The target is the siderophore (surfactin) biosynthesis regulatory protein from Nonlabens ulvanivorans.

Target sequence: MRVAGYTDQNLYYNVDGKPHLDDGMNISITHSYEFTAIIISNEPVGIDIEKLRDKIKRIAPKFIGYEEEFVTELEDAIEPLTVIWGGAKESMYKLYGTKGLGFKAHCYVEPFEMDLNHTISRIVYNGDNFKYDVYFQRLENFMMAYILPAHNA

Starting minibinder: MFEFKYEKKGDYKIIYIRDLDEPNSSFEIVAVLRIDGKTTVYVFKSPKEKREELIRSLIKFIRQ

All structures and binding effects here are computed rather than measured, and they may be mistaken.

## Step 1: K38D and T40Q

What happens when the binder changes K to D at position 38 and T to Q at position 40? K38, in a loop, hydrogen-bonds through its backbone to the target's S41 and N42. T40, on the binder's fourth strand, pairs backbone to backbone with the target's I40.

Result: The pair is predicted to be harmless, and the starting design remains the reference, the best design so far. D38 gives up the S41 bond but still touches and hydrogen-bonds to N42, while Q40 keeps the strand pairing. Backbone bonds need no particular side chain, which may explain the tolerance.

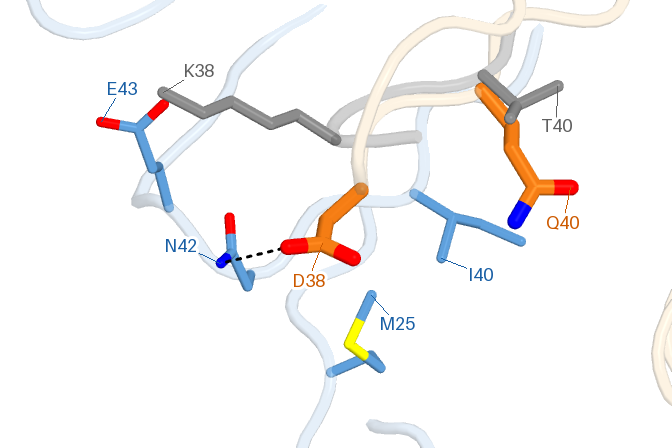
K38D and T40Q near the target's M25, I40, N42 and E43, with old side chains in gray, new ones in orange and target residues in blue. Here and below, any dashes link polar atoms that lie close in one sampled model; a bond that most other predictions lack is treated as absent in the text.

## Step 2: Y42F

How does the binder respond to Y to F at position 42? Its Y42, also on the fourth strand, forms a backbone bond with the target's I38 and rests against that residue.

Result: Predicted binding is essentially unchanged, so the reference stays. F42 keeps both interactions and also reaches the target's I40. The tyrosine hydroxyl appears dispensable beside these greasy side chains.

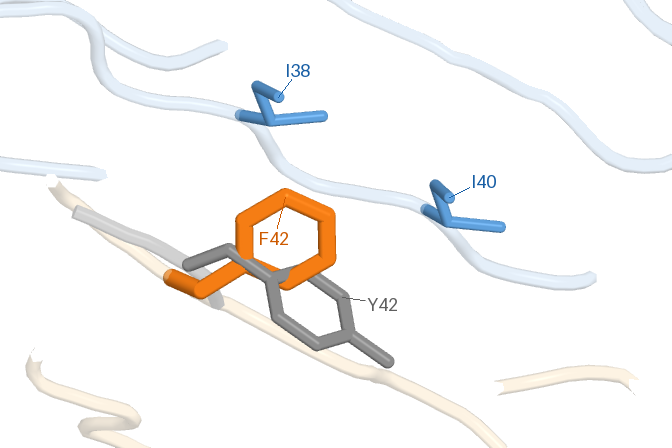
Y42F beside the target's I38 and I40.

## Step 3: I55R

What does I to R at position 55 do? I55 sits on the binder's helix and nestles against the target's I29, T36 and I38.

Result: This mutation is predicted to weaken binding severely and is dropped. R55 finds no lasting partner, and the binder's E52 and I59 lose hold of the target's Y13 and L21, respectively. A long, charged side chain probably cannot settle into this largely hydrophobic patch, and it seems to disturb its neighbors along the helix.

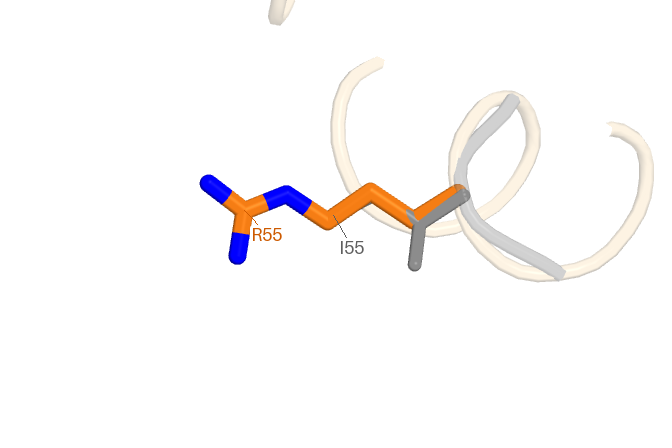
I55R, with the old binder laid onto the new pose and no target residue close enough to draw.

## Step 4: K38H

How does K to H at position 38 compare? The binder's lysine uses its backbone to bond with the target's S41 and N42.

Result: The design performs about as well as the reference in silico and is not adopted. H38 keeps the backbone bond to N42 and leans against that residue, but loses the bond to S41. As in step 1, this loop position seems not to depend on lysine.

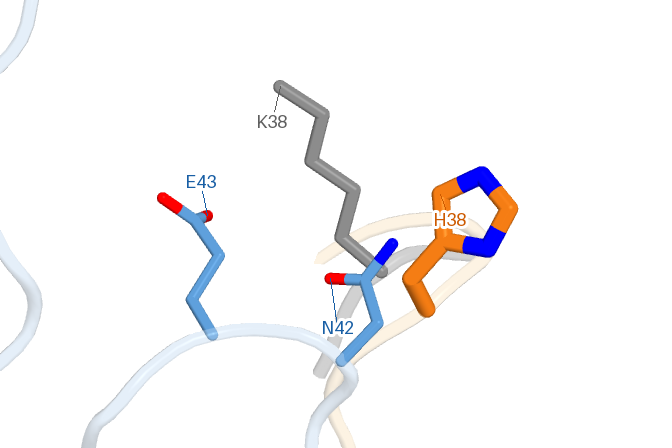
K38H next to the target's N42 and E43.

## Step 5: T40Q and F44M

What comes of combining T to Q at position 40 with F to M at position 44? On the binder's fourth strand, T40 pairs with the backbone of the target's I40. F44 pairs with the target's T36, and its ring lies against T36 and I38.

Result: The combination is predicted to bind more tightly and becomes the reference. Both backbone bonds survive, and M44 touches I38 but no longer rests against T36. Elsewhere, the binder's L33 reaches the target's M144, and its R56 trades a salt bridge with the target's D8 for a bond to that residue's backbone.

Flexible methionine may let the strand settle more comfortably. Q40 showed no benefit alongside D38 in step 1, but neither mutation is tested alone here, so the credit belongs to the pair.

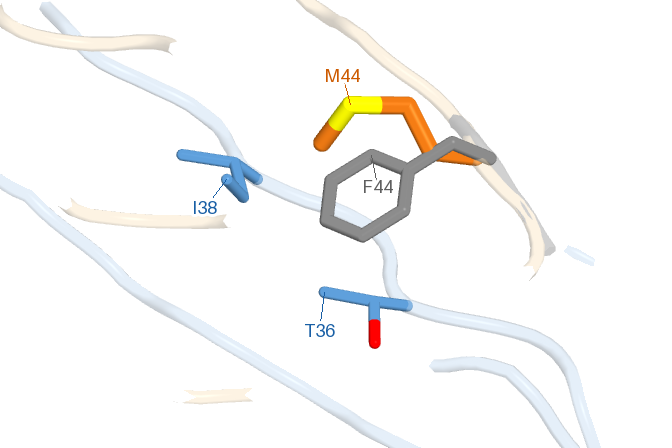
F44M beside the target's T36 and I38.

## Step 6: R63K

What is the effect of R to K at position 63? Near the end of the binder's helix, R63 hydrogen-bonds to the target's N10, touches N10 and D23, and forms salt bridges with D22 and D23.

Result: Lysine underperforms in silico, so arginine stays. K63 still touches N10 and pairs with D22, but the N10 hydrogen bond and all contact with D23 disappear. Charge alone seems insufficient: arginine's broad guanidinium group can engage several partners at once, which lysine's small amino group does less well.

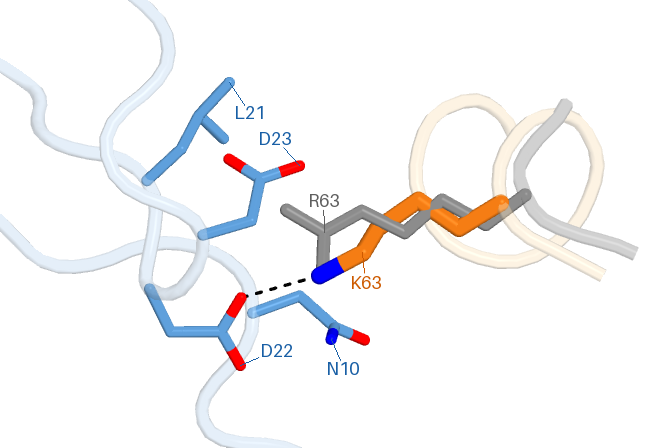
R63K among the target's N10, L21, D22 and D23.

## Step 7: I59V

What follows from I to V at position 59? This helix residue of the binder lies against the target's L11 and L21.

Result: The mutation is predicted to be harmful and is set aside. V59 only grazes the target's N10 and L21. Valine is one carbon smaller than isoleucine, and that carbon probably supplies the reach needed to meet the leucines.

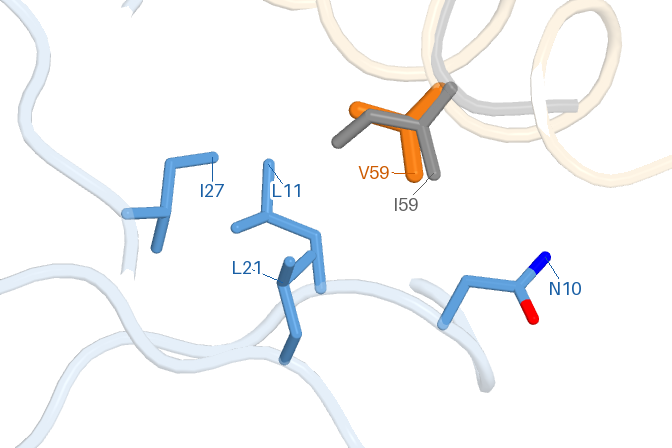
I59V near the target's N10, L11, L21 and I27.

## Step 8: Q40L

How does the design fare with Q to L at position 40? The binder's Q40 meets the target only through a backbone bond to I40.

Result: With leucine, the binder is predicted to bind more weakly, and Q40 is retained. L40 keeps the backbone bond but adds no side-chain contact. The binder's L33 and R34 lose their packing with the target's M144 and Y146, and its K38 loses the bond to the target's S41. The strands may shift a little, although the contacts do not reveal why leucine would cause that.

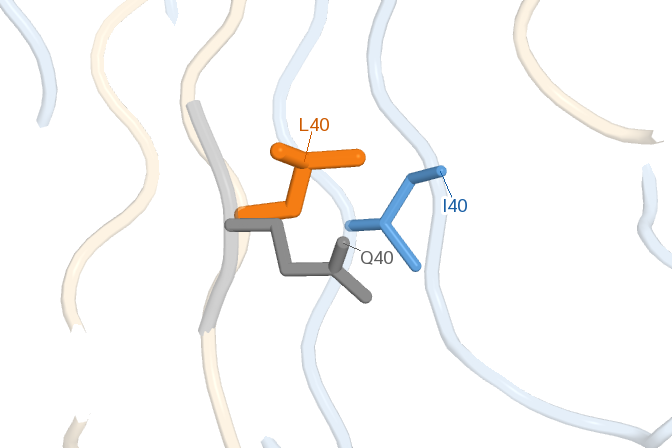
Q40L opposite the target's I40.

## Step 9: Y42E

What about Y to E at position 42? In the current reference, the binder's Y42 has just its backbone bond to the target's I38 as a steady contact.

Result: A large loss of binding is predicted, and the mutation is discarded. E42 keeps the same bond, so the contacts do not explain the drop. Since phenylalanine was tolerated, a plausible reading is that an uncharged ring suits the space beside I38, whereas a carboxylate is costly to shield from water.

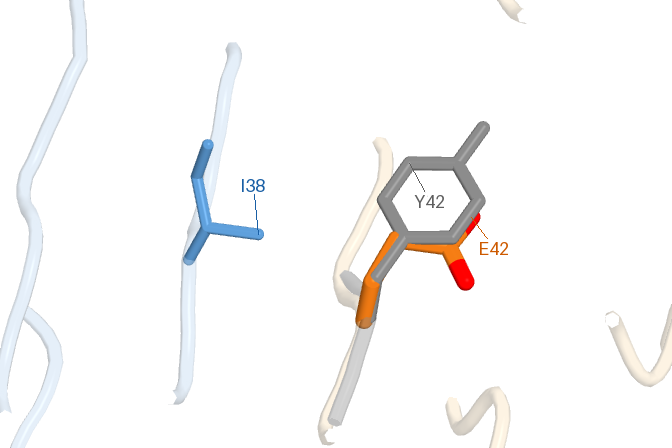
Y42E beside the target's I38.

## Step 10: V41L

What changes with V to L at position 41? From the binder's fourth strand, V41 presses against the target's I39 and Y146.

Result: Leucine is predicted to weaken binding, leaving the reference as it is. L41 keeps Y146 but exchanges I39 for the target's M144. Meanwhile, the binder's L33 loses M144 and its T39 loses the target's L148. The longer side chain may crowd its neighbors, and it lacks the branching near the backbone that suits valine to strands.

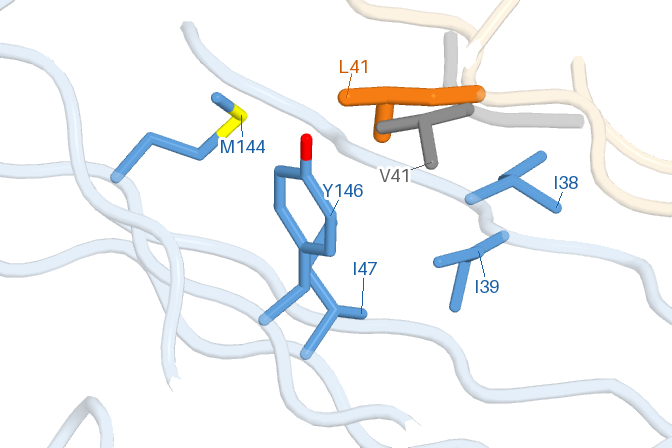
V41L among the target's I38, I39, I47, M144 and Y146.

## Step 11: V41A

And how does V to A at position 41 turn out? Again the starting point is the binder's valine, in contact with the target's I39 and Y146.

Result: Alanine also underperforms in silico and is not kept. A41 touches I39 but falls short of Y146, and new contacts from the binder's Y42 and L58 to the target's I38 do not make up the difference. With both a larger and a smaller residue doing worse, this site appears to select for size and shape.

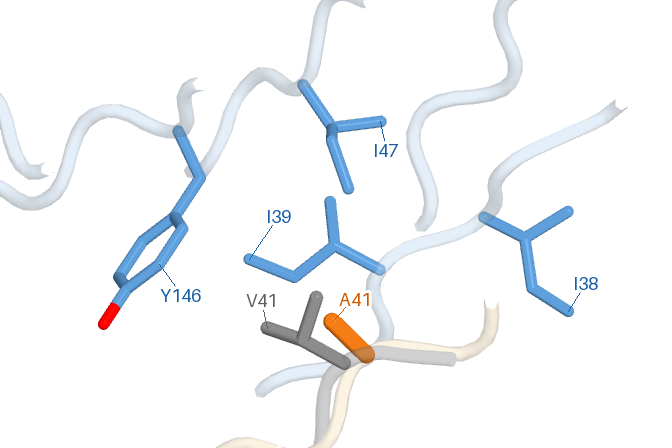
A close view of V41A with the target's I38, I39, I47 and Y146.

## Step 12: S26T

What does S to T at position 26 bring? S26 lies in a binder loop and has no consistent contact with the target.

Result: The mutation is predicted to be helpful, and this design is the new reference. T26 does not engage the target either, but the binder's R56 regains its salt bridge with the target's D8. Threonine might subtly steady the loop, though the contacts offer no direct explanation for the gain.

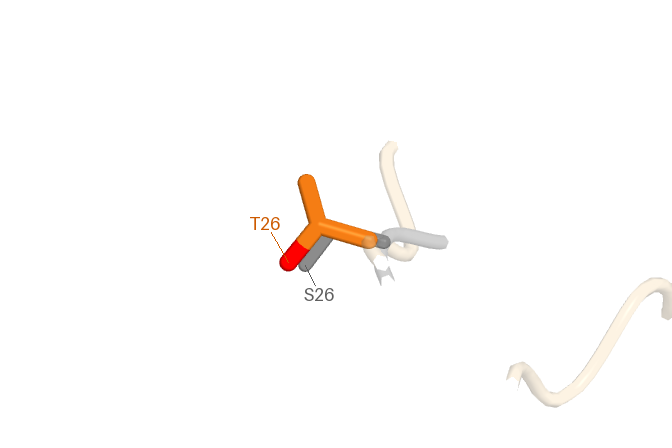
S26T, with no target residue near enough to be shown.

## Step 13: E52L

How does E to L at position 52 affect the helix? The binder's E52 lies against the target's V3, Y6 and Y13, and hydrogen-bonds to Y13.

Result: This design is predicted to bind more weakly, so E52 stays. L52 touches only Y13 and cannot hydrogen-bond through its side chain. Farther along, the binder's R56 loses the target's Y6 and the D8 salt bridge, shifting toward the target's Q9 and N10. Despite its greasy and aromatic surroundings, this position probably benefits from a polar tip that fixes it to Y13.

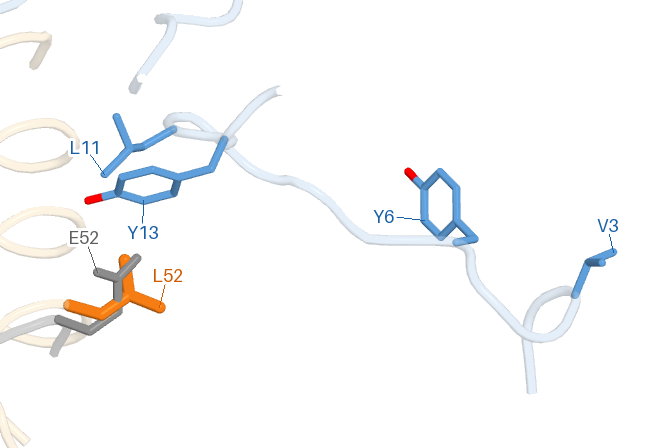
E52L near the target's V3, Y6, L11 and Y13.

## Step 14: T39V and M44F

What happens with T to V at position 39 plus M to F at position 44? The binder's T39 touches the target's I39, S41 and L148, and hydrogen-bonds to S41. Its M44 now holds only a backbone bond to the target's T36.

Result: Together they are predicted to be harmful, and neither is carried forward. V39 retains only L148, F44 adds packing against T36, and the salt bridge from the binder's R56 to the target's D8 is lost. Valine resembles threonine in shape but has no hydroxyl for S41. That could matter, but so could undoing a mutation from step 5.

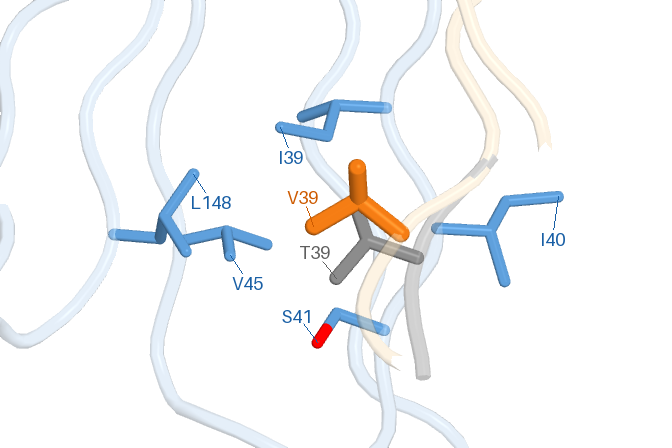
T39V with the target's I39, I40, S41, V45 and L148.

## Step 15: M44V

Where does M to V at position 44 lead? The binder's methionine is paired with the target's T36 through the backbone.

Result: Valine underperforms the reference in silico, and M44 remains. The backbone bond persists, while the binder's E52 loses touch with the target's Y6. The local contacts leave the outcome unexplained, though a long, flexible side chain may fill this space better than a short, branched one.

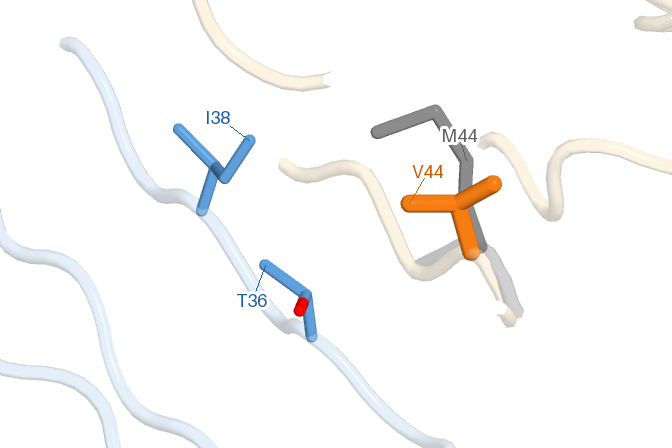
M44V next to the target's T36 and I38.

## Step 16: K38T and S46K

How do K to T at position 38 and S to K at position 46 work together? These loop residues flank the binder's fourth strand. K38 bonds through its backbone to the target's S41 and N42 and rests against N42, while S46 pairs with the backbone of the target's E34.

Result: The pair is predicted to be very harmful and is dropped. Both positions keep their contacts, but the binder's E52 loses the target's Y6, and its R56 loses the salt bridge to the target's D8. Earlier tolerance at position 38 casts some suspicion on K46, which may fit the loop poorly, but this step cannot separate the two.

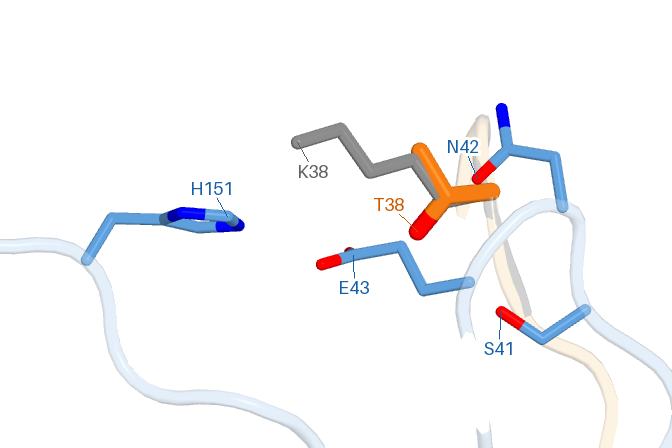
K38T near the target's S41, N42, E43 and H151.

## Step 17: F4L and T39V

What is the outcome of F to L at position 4 with T to V at position 39? F4, on the binder's first strand, makes no regular contact with the target. T39 touches the target's I39, S41 and L148 and hydrogen-bonds to S41.

Result: These mutations are predicted to weaken binding, so the reference holds. L4 stays out of the interface, and V39 keeps touching I39 and S41 but loses L148 and the hydrogen bond. Both designs with V39 lack that bond and do worse, which suggests the hydroxyl is useful, although each carries a second mutation.

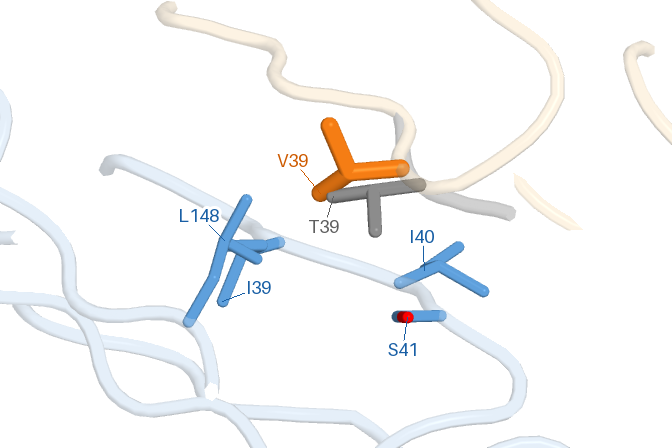
T39V beside the target's I39, I40, S41 and L148.

## Step 18: I59V

How does I to V at position 59 behave now that the reference carries T26? Here the binder's I59 rests against the target's L11.

Result: The design underperforms by a wide margin in silico, and isoleucine stays. V59 again merely brushes the target's N10 and L21, and the binder's E52 loses the target's Y6. Seeing a loss in both backgrounds supports the idea that this position needs isoleucine's reach.

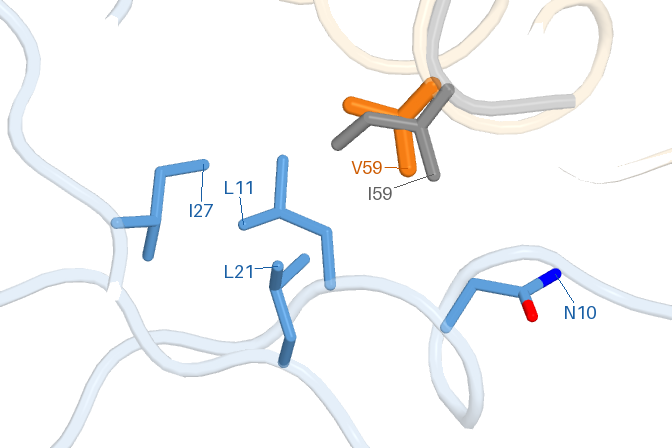
I59V with the target's N10, L11, L21 and I27 around it.

## Step 19: L33F and M44F

What do L to F at position 33 and M to F at position 44 do together? L33, on the binder's third strand, touches the target's M144. The binder's M44 pairs with the backbone of the target's T36.

Result: The double mutant is predicted to bind much more weakly and is not adopted. F33 loses M144 without finding another partner, while F44 keeps the backbone bond and gains packing against the target's T36 and I38. The ring at position 33 may be too bulky, but either mutation could contribute. Extra contacts at one position evidently do not guarantee a better prediction.

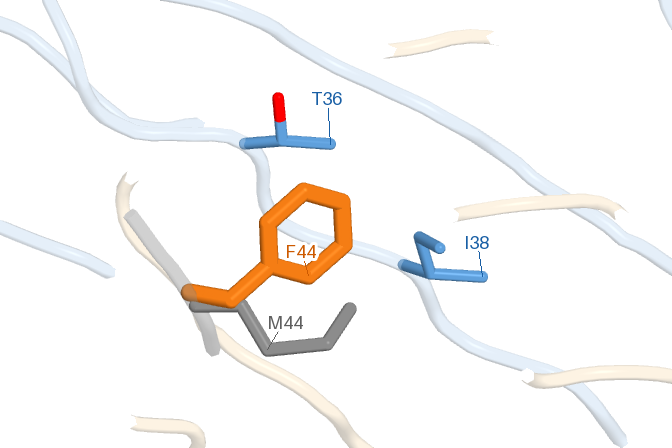
M44F against the target's T36 and I38.

## The final design

The best design is the one from step 12, carrying S26T, T40Q and F44M. It is predicted to bind much more tightly than the starting design, and its interface is modelled with confidence.

Final sequence: MFEFKYEKKGDYKIIYIRDLDEPNSTFEIVAVLRIDGKTQVYVMKSPKEKREELIRSLIKFIRQ

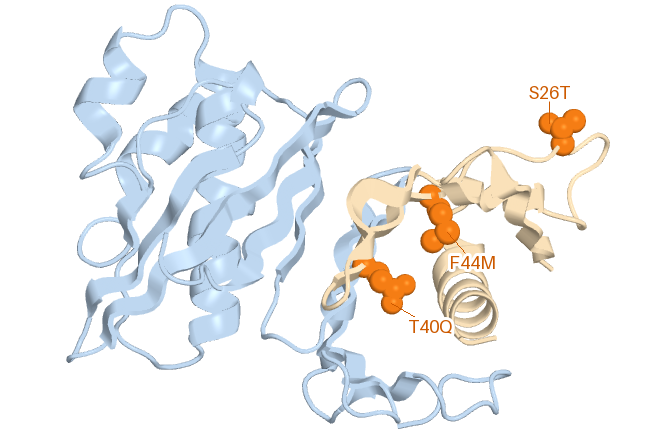
The final complex, with the target in pale blue, the binder in pale orange and the side chains that differ from the start as orange spheres.

## What this target wants

The predictions favor a binder that lays a strand along the target's E34 to N42 and sets a helix beside it. Binder positions 38, 40, 42, 44 and 46 supply the backbone bonds. Between them, the favored side chains are a valine at 41 for the target's I39 and Y146, and probably a threonine at 39 for the target's S41. The best design also has Q40, M44 and an aromatic ring at 42, while position 38 accepts some variety. Its V43 and K45, never varied, meet the target's F35 and E140, respectively.

On the helix, the predictions favor isoleucines at 55 and 59 for the hydrophobic surface around the target's L11, I29 and I38. Polar residues frame them: glutamate at 52 for the target's Y13, and arginine at 63 for its N10, D22 and D23. Away from the interface, threonine is preferred to serine at binder position 26.

The changes to avoid, by these predictions, are above all arginine at 55, glutamate at 42 and a shorter side chain at 59. Resizing V41, putting leucine at 40 or 52, valine at 44 or lysine at 63 is also disfavored, as are the pairs K38T with S46K and L33F with M44F.